Target, a metal-binding protein from Bacteroidota: MTELYTKAFRDIMQVNYDTTSMRSNRVEELMNFAKGAHFKRIGIAHCITFGYEAELLEKYFSKCFDVYTVDCKYGRLQKKDLLGGSGSRILCNPAGQAHFLNQRNTDLNISMGLCVGHDMIFSKASNAFVSNLFDKDFTNNNHPDQAITEIQMKMGL

Starting design, a 66-residue minibinder: SELTEEEEDELEDEAELAFFVRRAMLLRLTLEQFYKKFNRVRAQLIVTDEVARYLIREYEEWFRQQ

The site spans loops and helices of the target. Ile48, Thr49, Phe50, Tyr52 and Phe138 provide a largely nonpolar surface, accompanied by acidic Glu53 and Glu55 and basic Lys73, Arg76, Lys79, Arg89 and Lys136. The binder engages it mainly through two helices. All structures and binding effects described here are computed, not measured. Each variant is compared with the parent sequence, meaning the best design at that point.

In complex with the target, F19L is predicted to reduce affinity. Phe19, in the binder's first helix, lies against target Thr49, Phe50 and Phe138, whereas leucine reaches only Phe138. The smaller side chain probably covers this aromatic patch less well, and Phe19 stays.

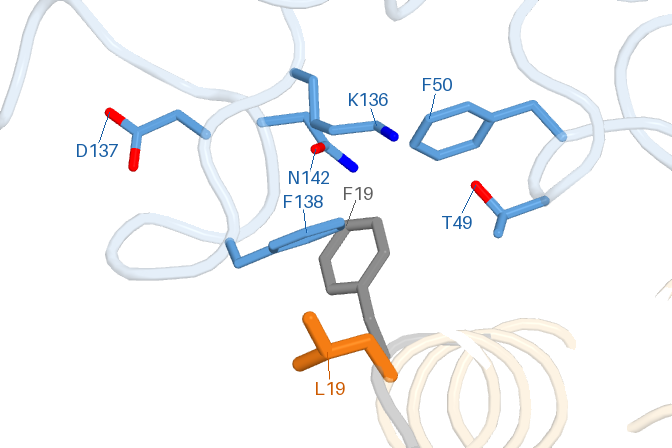
F19L near target Thr49, Phe50 and Phe138, with the old side chain in gray, the new one in orange and target residues in blue. Dashes in these pictures mark polar contacts in a single prediction; some don't hold up in repeat predictions, and the text doesn't count them.

For binding, R23L with L27Q is predicted to be strongly detrimental. In the parent's first helix, Arg23 touches target Phe50 and forms a salt bridge with Glu53, while Leu27 rests against target Tyr52. The variant cannot be placed reliably on the target. Removing a polar partner for Glu53 and putting an amide beside Tyr52 could each contribute, but their effects cannot be separated.

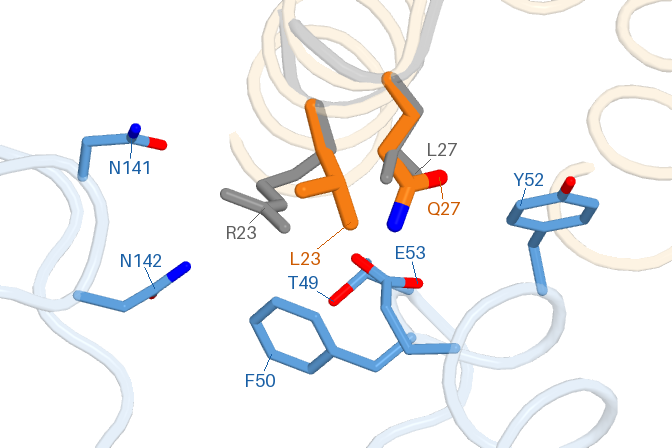
R23L and L27Q, laid onto the parent's pose, near target Phe50, Tyr52 and Glu53.

In the modelled complex, K37H binds more favorably than the parent sequence. Lys37, in the second helix, touches target Tyr52 and forms a salt bridge with Glu55. Histidine gives up that bridge but fits against Gly51, Tyr52 and Glu55, while binder Lys36 takes over the charge pairing. A compact ring plausibly suits the space beside a glycine, which has no side chain. K37H is carried forward into the parent sequence.

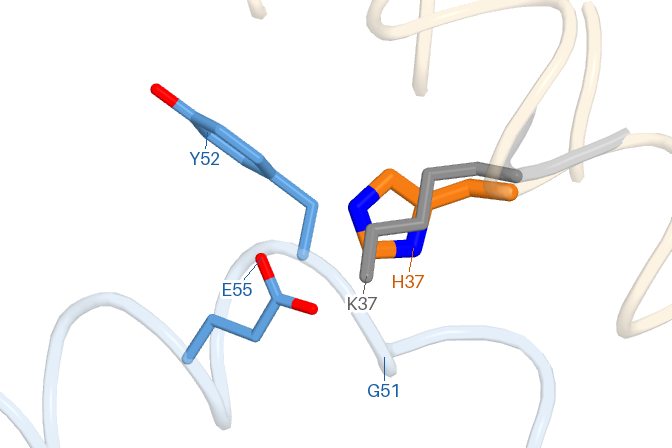
K37H beside target Gly51, Tyr52 and Glu55.

V41I is an affinity-neutral change by prediction. Val41, in the second helix, meets target Ile48, and the larger isoleucine also reaches Thr49. Binder Phe20 loses its own contact with Thr49, so one contact may simply replace another. Val41 is retained.

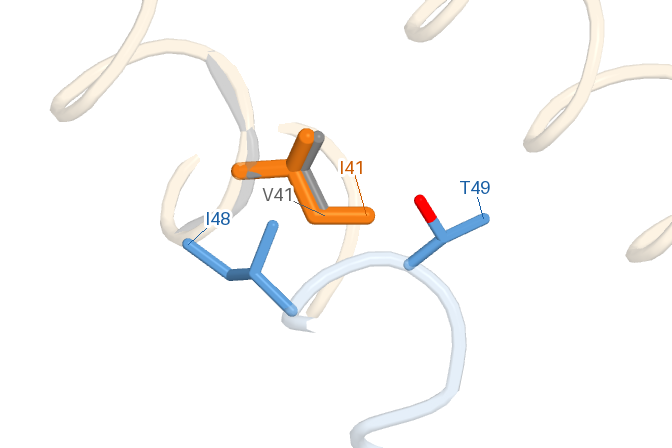
V41I beside target Ile48 and Thr49.

D9L with D13T is expected to be highly detrimental to binding. Both aspartates lie in the first helix and form salt bridges with target Arg89, and Asp9 also pairs with Lys79. Leu9 only grazes Arg89, and Thr13 makes no lasting contact. Binder Glu5 also loses its bridge to Lys79, and binder Ile46 parts from Arg89. Stripping two negative charges from opposite this basic patch is the likely cause.

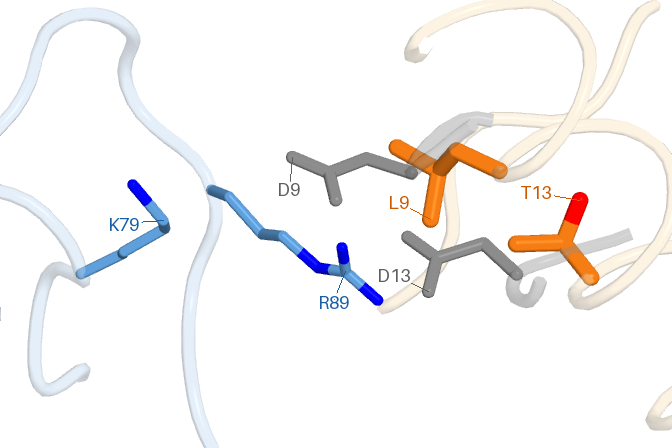
D9L and D13T facing target Lys79 and Arg89.

The E2P and Q44N variant is computed to bind about as favorably as the parent. Position 2, in the binder's N-terminal loop, has no persistent target contact as either residue. In the second helix, the shorter Asn44 keeps the contact with target Lys73 and the hydrogen bond to Arg76, losing only Ile48. Neither mutation is adopted.

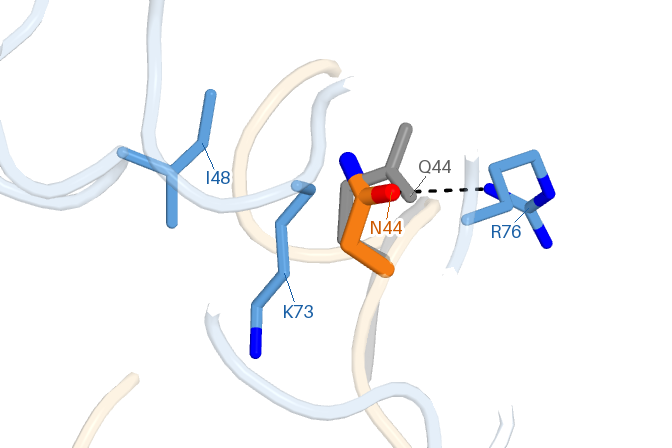
Q44N with target Ile48, Lys73 and Arg76.

Combining H37R with Q44N is predicted to lower affinity. Arg37 touches target Tyr52 and forms a salt bridge with Glu55, but the Gly51 contact disappears, as does the bridge from binder Lys36 to Glu55. Asn44 behaves as before. Arginine thus resembles the original lysine, suggesting that a long cation fits here less well than the histidine ring.

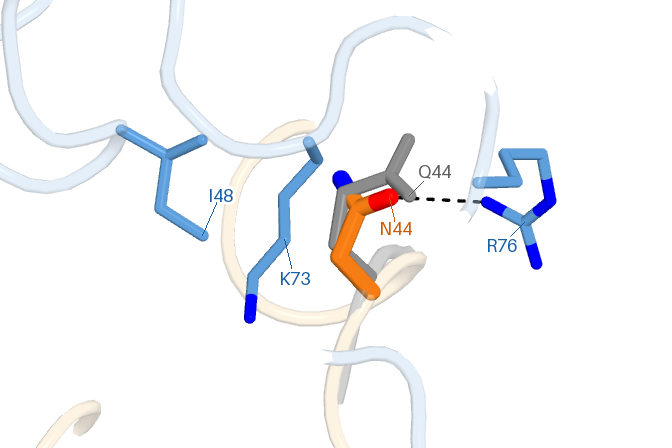
Q44N, from the variant that also carries H37R, near target Ile48, Lys73 and Arg76.

As far as predicted binding goes, D9R with L29K is severely detrimental. No dependable placement emerges, so the new contacts are unknown. Arg9 would bring positive charge toward target Lys79 and Arg89, the former partners of Asp9. Lys29 would put a charge in the loop between the two helices, where leucine lies against target Tyr52. Either could be responsible.

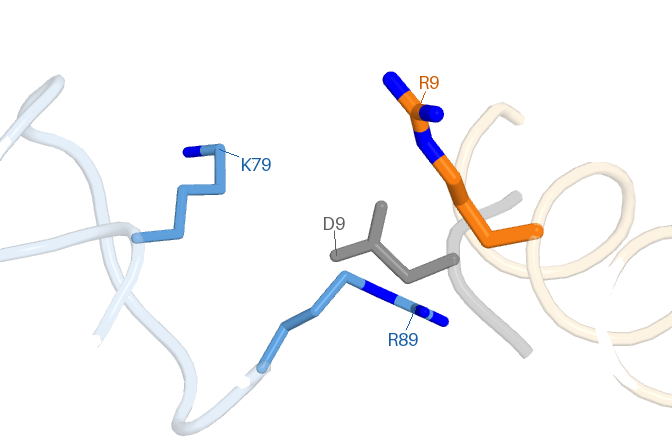
D9R with target Lys79 and Arg89.

R42N binds about as well as the parent in the model. Neither side chain at this second-helix position holds a contact with the target, which probably explains the tolerance. Binder Ile46 loses touch with target Arg89 at no evident cost, and the parent is unchanged.

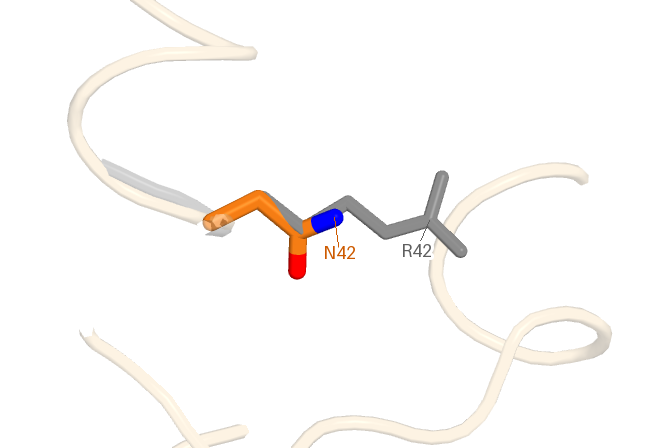
R42N, with no target residue close enough to be drawn.

Q44N alone is predicted to be affinity-neutral. The amide again preserves the interactions with target Lys73 and Arg76, and the lost Ile48 contact appears dispensable. This points to H37R as the source of the earlier decline in their double variant. Gln44 remains.

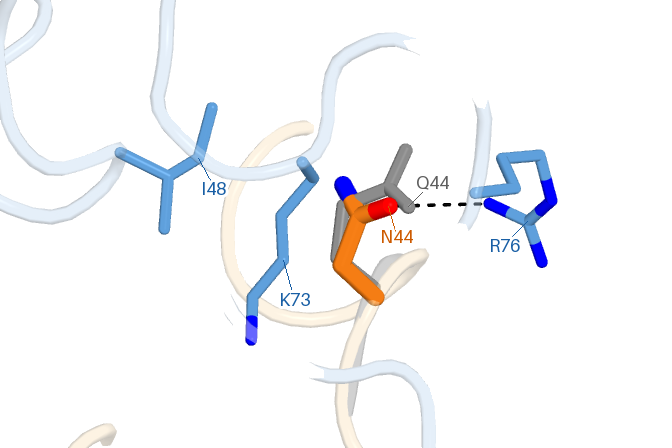
The single mutation Q44N beside target Ile48, Lys73 and Arg76.

L29R is computed to be detrimental to binding. The loop arginine keeps leucine's contact with target Tyr52 and adds a salt bridge to Glu53. However, binder Phe19 loses Thr49 and Phe50, and binder Glu16 trades its hydrogen bond to Thr49 for simple contact. The new bridge and a few added contacts apparently do not compensate, perhaps because leucine seats the binder better against the tyrosine.

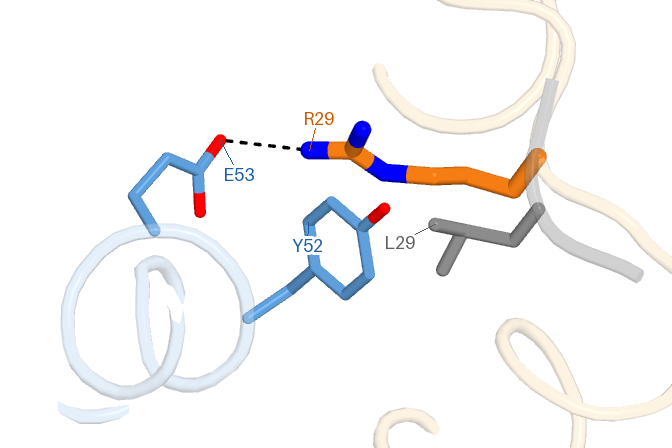
L29R beside target Tyr52 and Glu53.

In the modelled complex, E16D binds roughly as favorably as the parent. Glu16, in the first helix, hydrogen-bonds to target Thr49, touches Phe138 and forms a salt bridge with Lys136. The shorter aspartate keeps only the bridge. Binder His37 also loses Gly51, while binder Phe19 and Val41 gain contacts with Lys136 and Thr49, respectively. These shifts may balance, and Glu16 is kept.

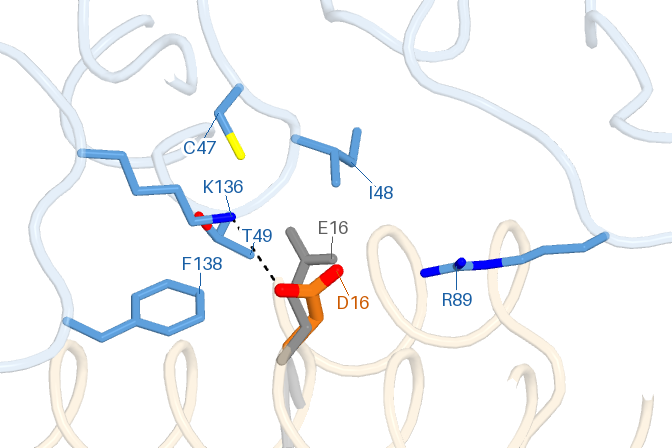
E16D near target Thr49, Lys136 and Phe138.

R23Q with Q44N is expected to leave affinity about the same. Gln23 stays against target Phe50 but lacks the salt bridge to Glu53 and the hydrogen bond to Asn141 that Arg23 makes in the parent. Asn44 still engages Lys73 and Arg76. A positive charge at position 23 therefore seems unnecessary, though neither mutation is taken up.

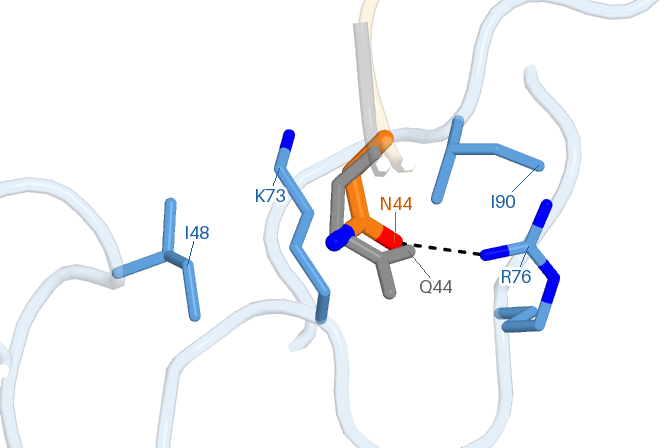
Q44N, from the variant that also carries R23Q, near target Ile48, Lys73, Arg76 and Ile90.

For predicted binding, E6A with I46M is neutral. Glu6, in the first helix, only brushes target Ser86 and Gly87, so alanine has little to lose. In the loop after the second helix, methionine lies against target Arg89 as isoleucine does. The parent stands.

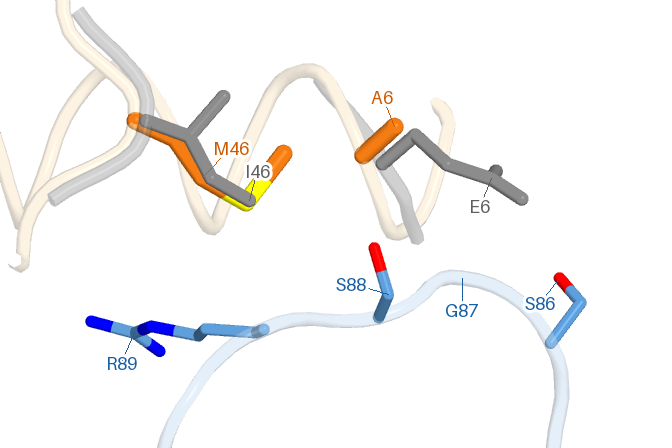
E6A and I46M near the target loop from Ser86 to Arg89.

The L27F and L29S variant is modelled to bind less favorably than the parent. Phe27 extends from target Tyr52 to Glu53 and Leu56, and Ser29 both touches and hydrogen-bonds to Tyr52. Binder Phe20, Ala24 and Phe34 also gain interactions with that tyrosine, while binder Arg40 loses its salt bridge to Glu55. The mostly added contacts do not explain the decline, and neither mutation is isolated.

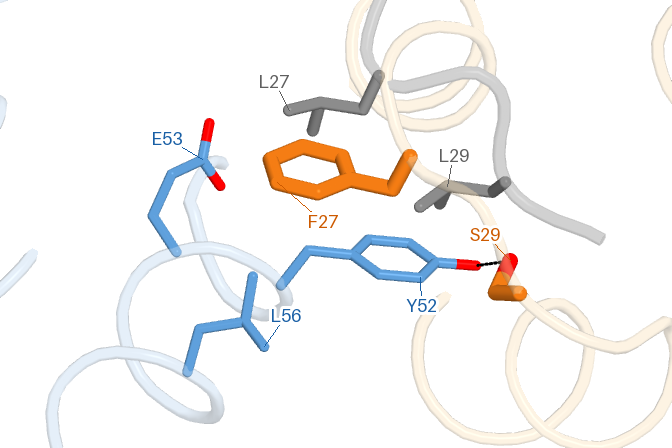
L27F and L29S around target Tyr52, Glu53 and Leu56.

R23Q alone is affinity-neutral by prediction. Glutamine retains target Phe50 and hydrogen-bonds to Asn142, in place of arginine's links to Glu53 and Asn141. Binder Arg22 gains a hydrogen bond to the backbone of target Phe138, and binder Leu26 meets Asn141. An uncharged polar side chain seems sufficient here, but Arg23 remains in the parent.

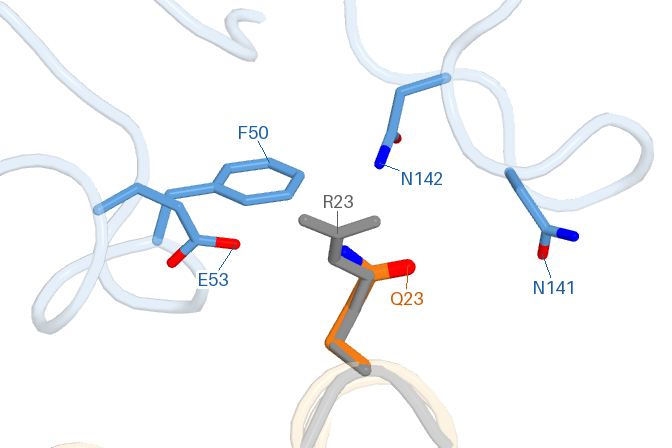
R23Q among target Phe50, Glu53, Asn141 and Asn142.

L26F with L27T is computed to be neutral for binding. Position 26, in the first helix, only skims target Asn141 with either side chain. Thr27 makes marginal contact with Tyr52 and Glu53, where leucine sat firmly against Tyr52. Gains elsewhere, including the hydrogen bond from binder Arg22 to target Phe138, may offset this. The pair is not adopted.

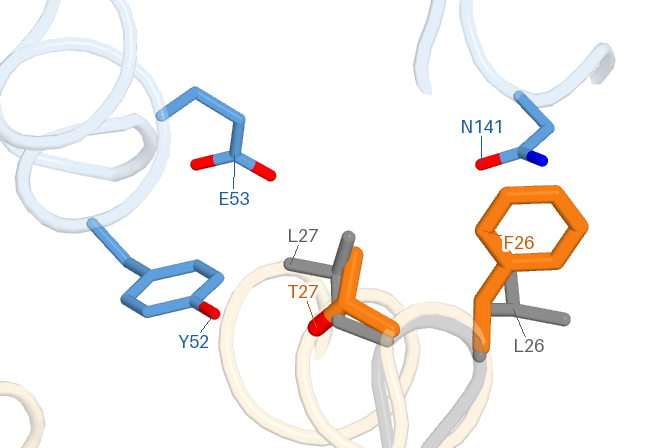
L26F and L27T near target Tyr52, Glu53 and Asn141.

In the model, D9S binds less favorably than the parent. Serine forms neither of the salt bridges to target Lys79 and Arg89, and scarcely reaches Arg89. Binder Glu12 also loses its bridge to Arg89, and binder Glu5 and Ile46 each lose a contact. This single mutation supports the inference that Asp9 anchors the acidic cluster, consistent with both double variants that replaced it.

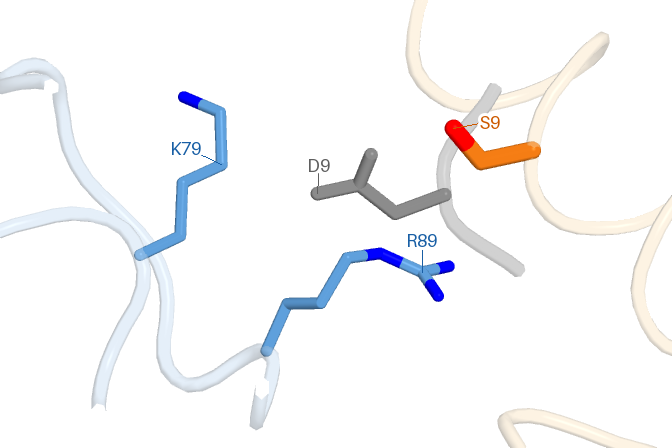
D9S facing target Lys79 and Arg89.

R23H with L27I is predicted to enhance affinity. His23 lies against target Thr49 as well as Phe50 and hydrogen-bonds to Glu53, replacing arginine's salt bridge and its bond to Asn141. Ile27 preserves the Tyr52 contact. Binder Glu5 gains contact with Gly85 and a hydrogen bond to the Ser86 backbone, although Asp9 loses its bridge to Arg89, Glu16 its bond to Thr49, and Phe19 its contact with Phe50. A ring offering both packing and hydrogen bonding may suit this site, but neither mutation can take sole credit. Both are carried forward.

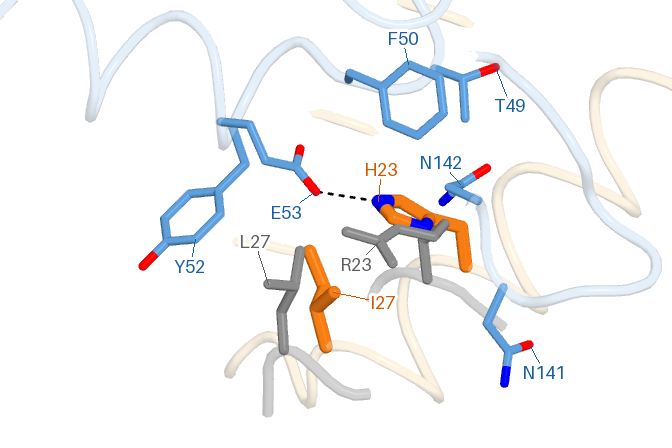
R23H and L27I beside target Thr49, Phe50, Tyr52 and Glu53.

The best design overall combines R23H, L27I and K37H. It is predicted to bind far more favorably than the starting design, with a confidently modelled interface.

Final sequence: SELTEEEEDELEDEAELAFFVRHAMLIRLTLEQFYKHFNRVRAQLIVTDEVARYLIREYEEWFRQQ

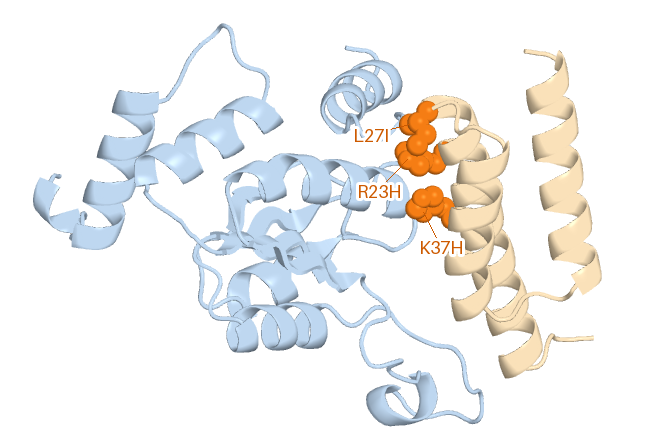
The final complex, with the target in pale blue, the binder in pale orange and side chains that differ from the start as orange spheres.

For this target, the predictions favor acidic binder residues opposite Lys79 and Arg89, especially Asp9, supported by Glu5 and Asp13. Along the target surface formed by Thr49 to Glu55 and Phe138, they favor phenylalanine at binder position 19, histidine at 37, leucine at 29, and histidine at 23 together with isoleucine at 27. Either amide at position 44 serves target Lys73 and Arg76, and positions 2, 6, 16, 26, 41, 42 and 46 tolerate the substitutions tried. The predictions disfavor removing the charge at position 9, shrinking Phe19 to leucine, placing long cations at 29 or 37, and the pairs R23L with L27Q and L27F with L29S. Around target Tyr52, they appear to reward a close fit more than an added salt bridge.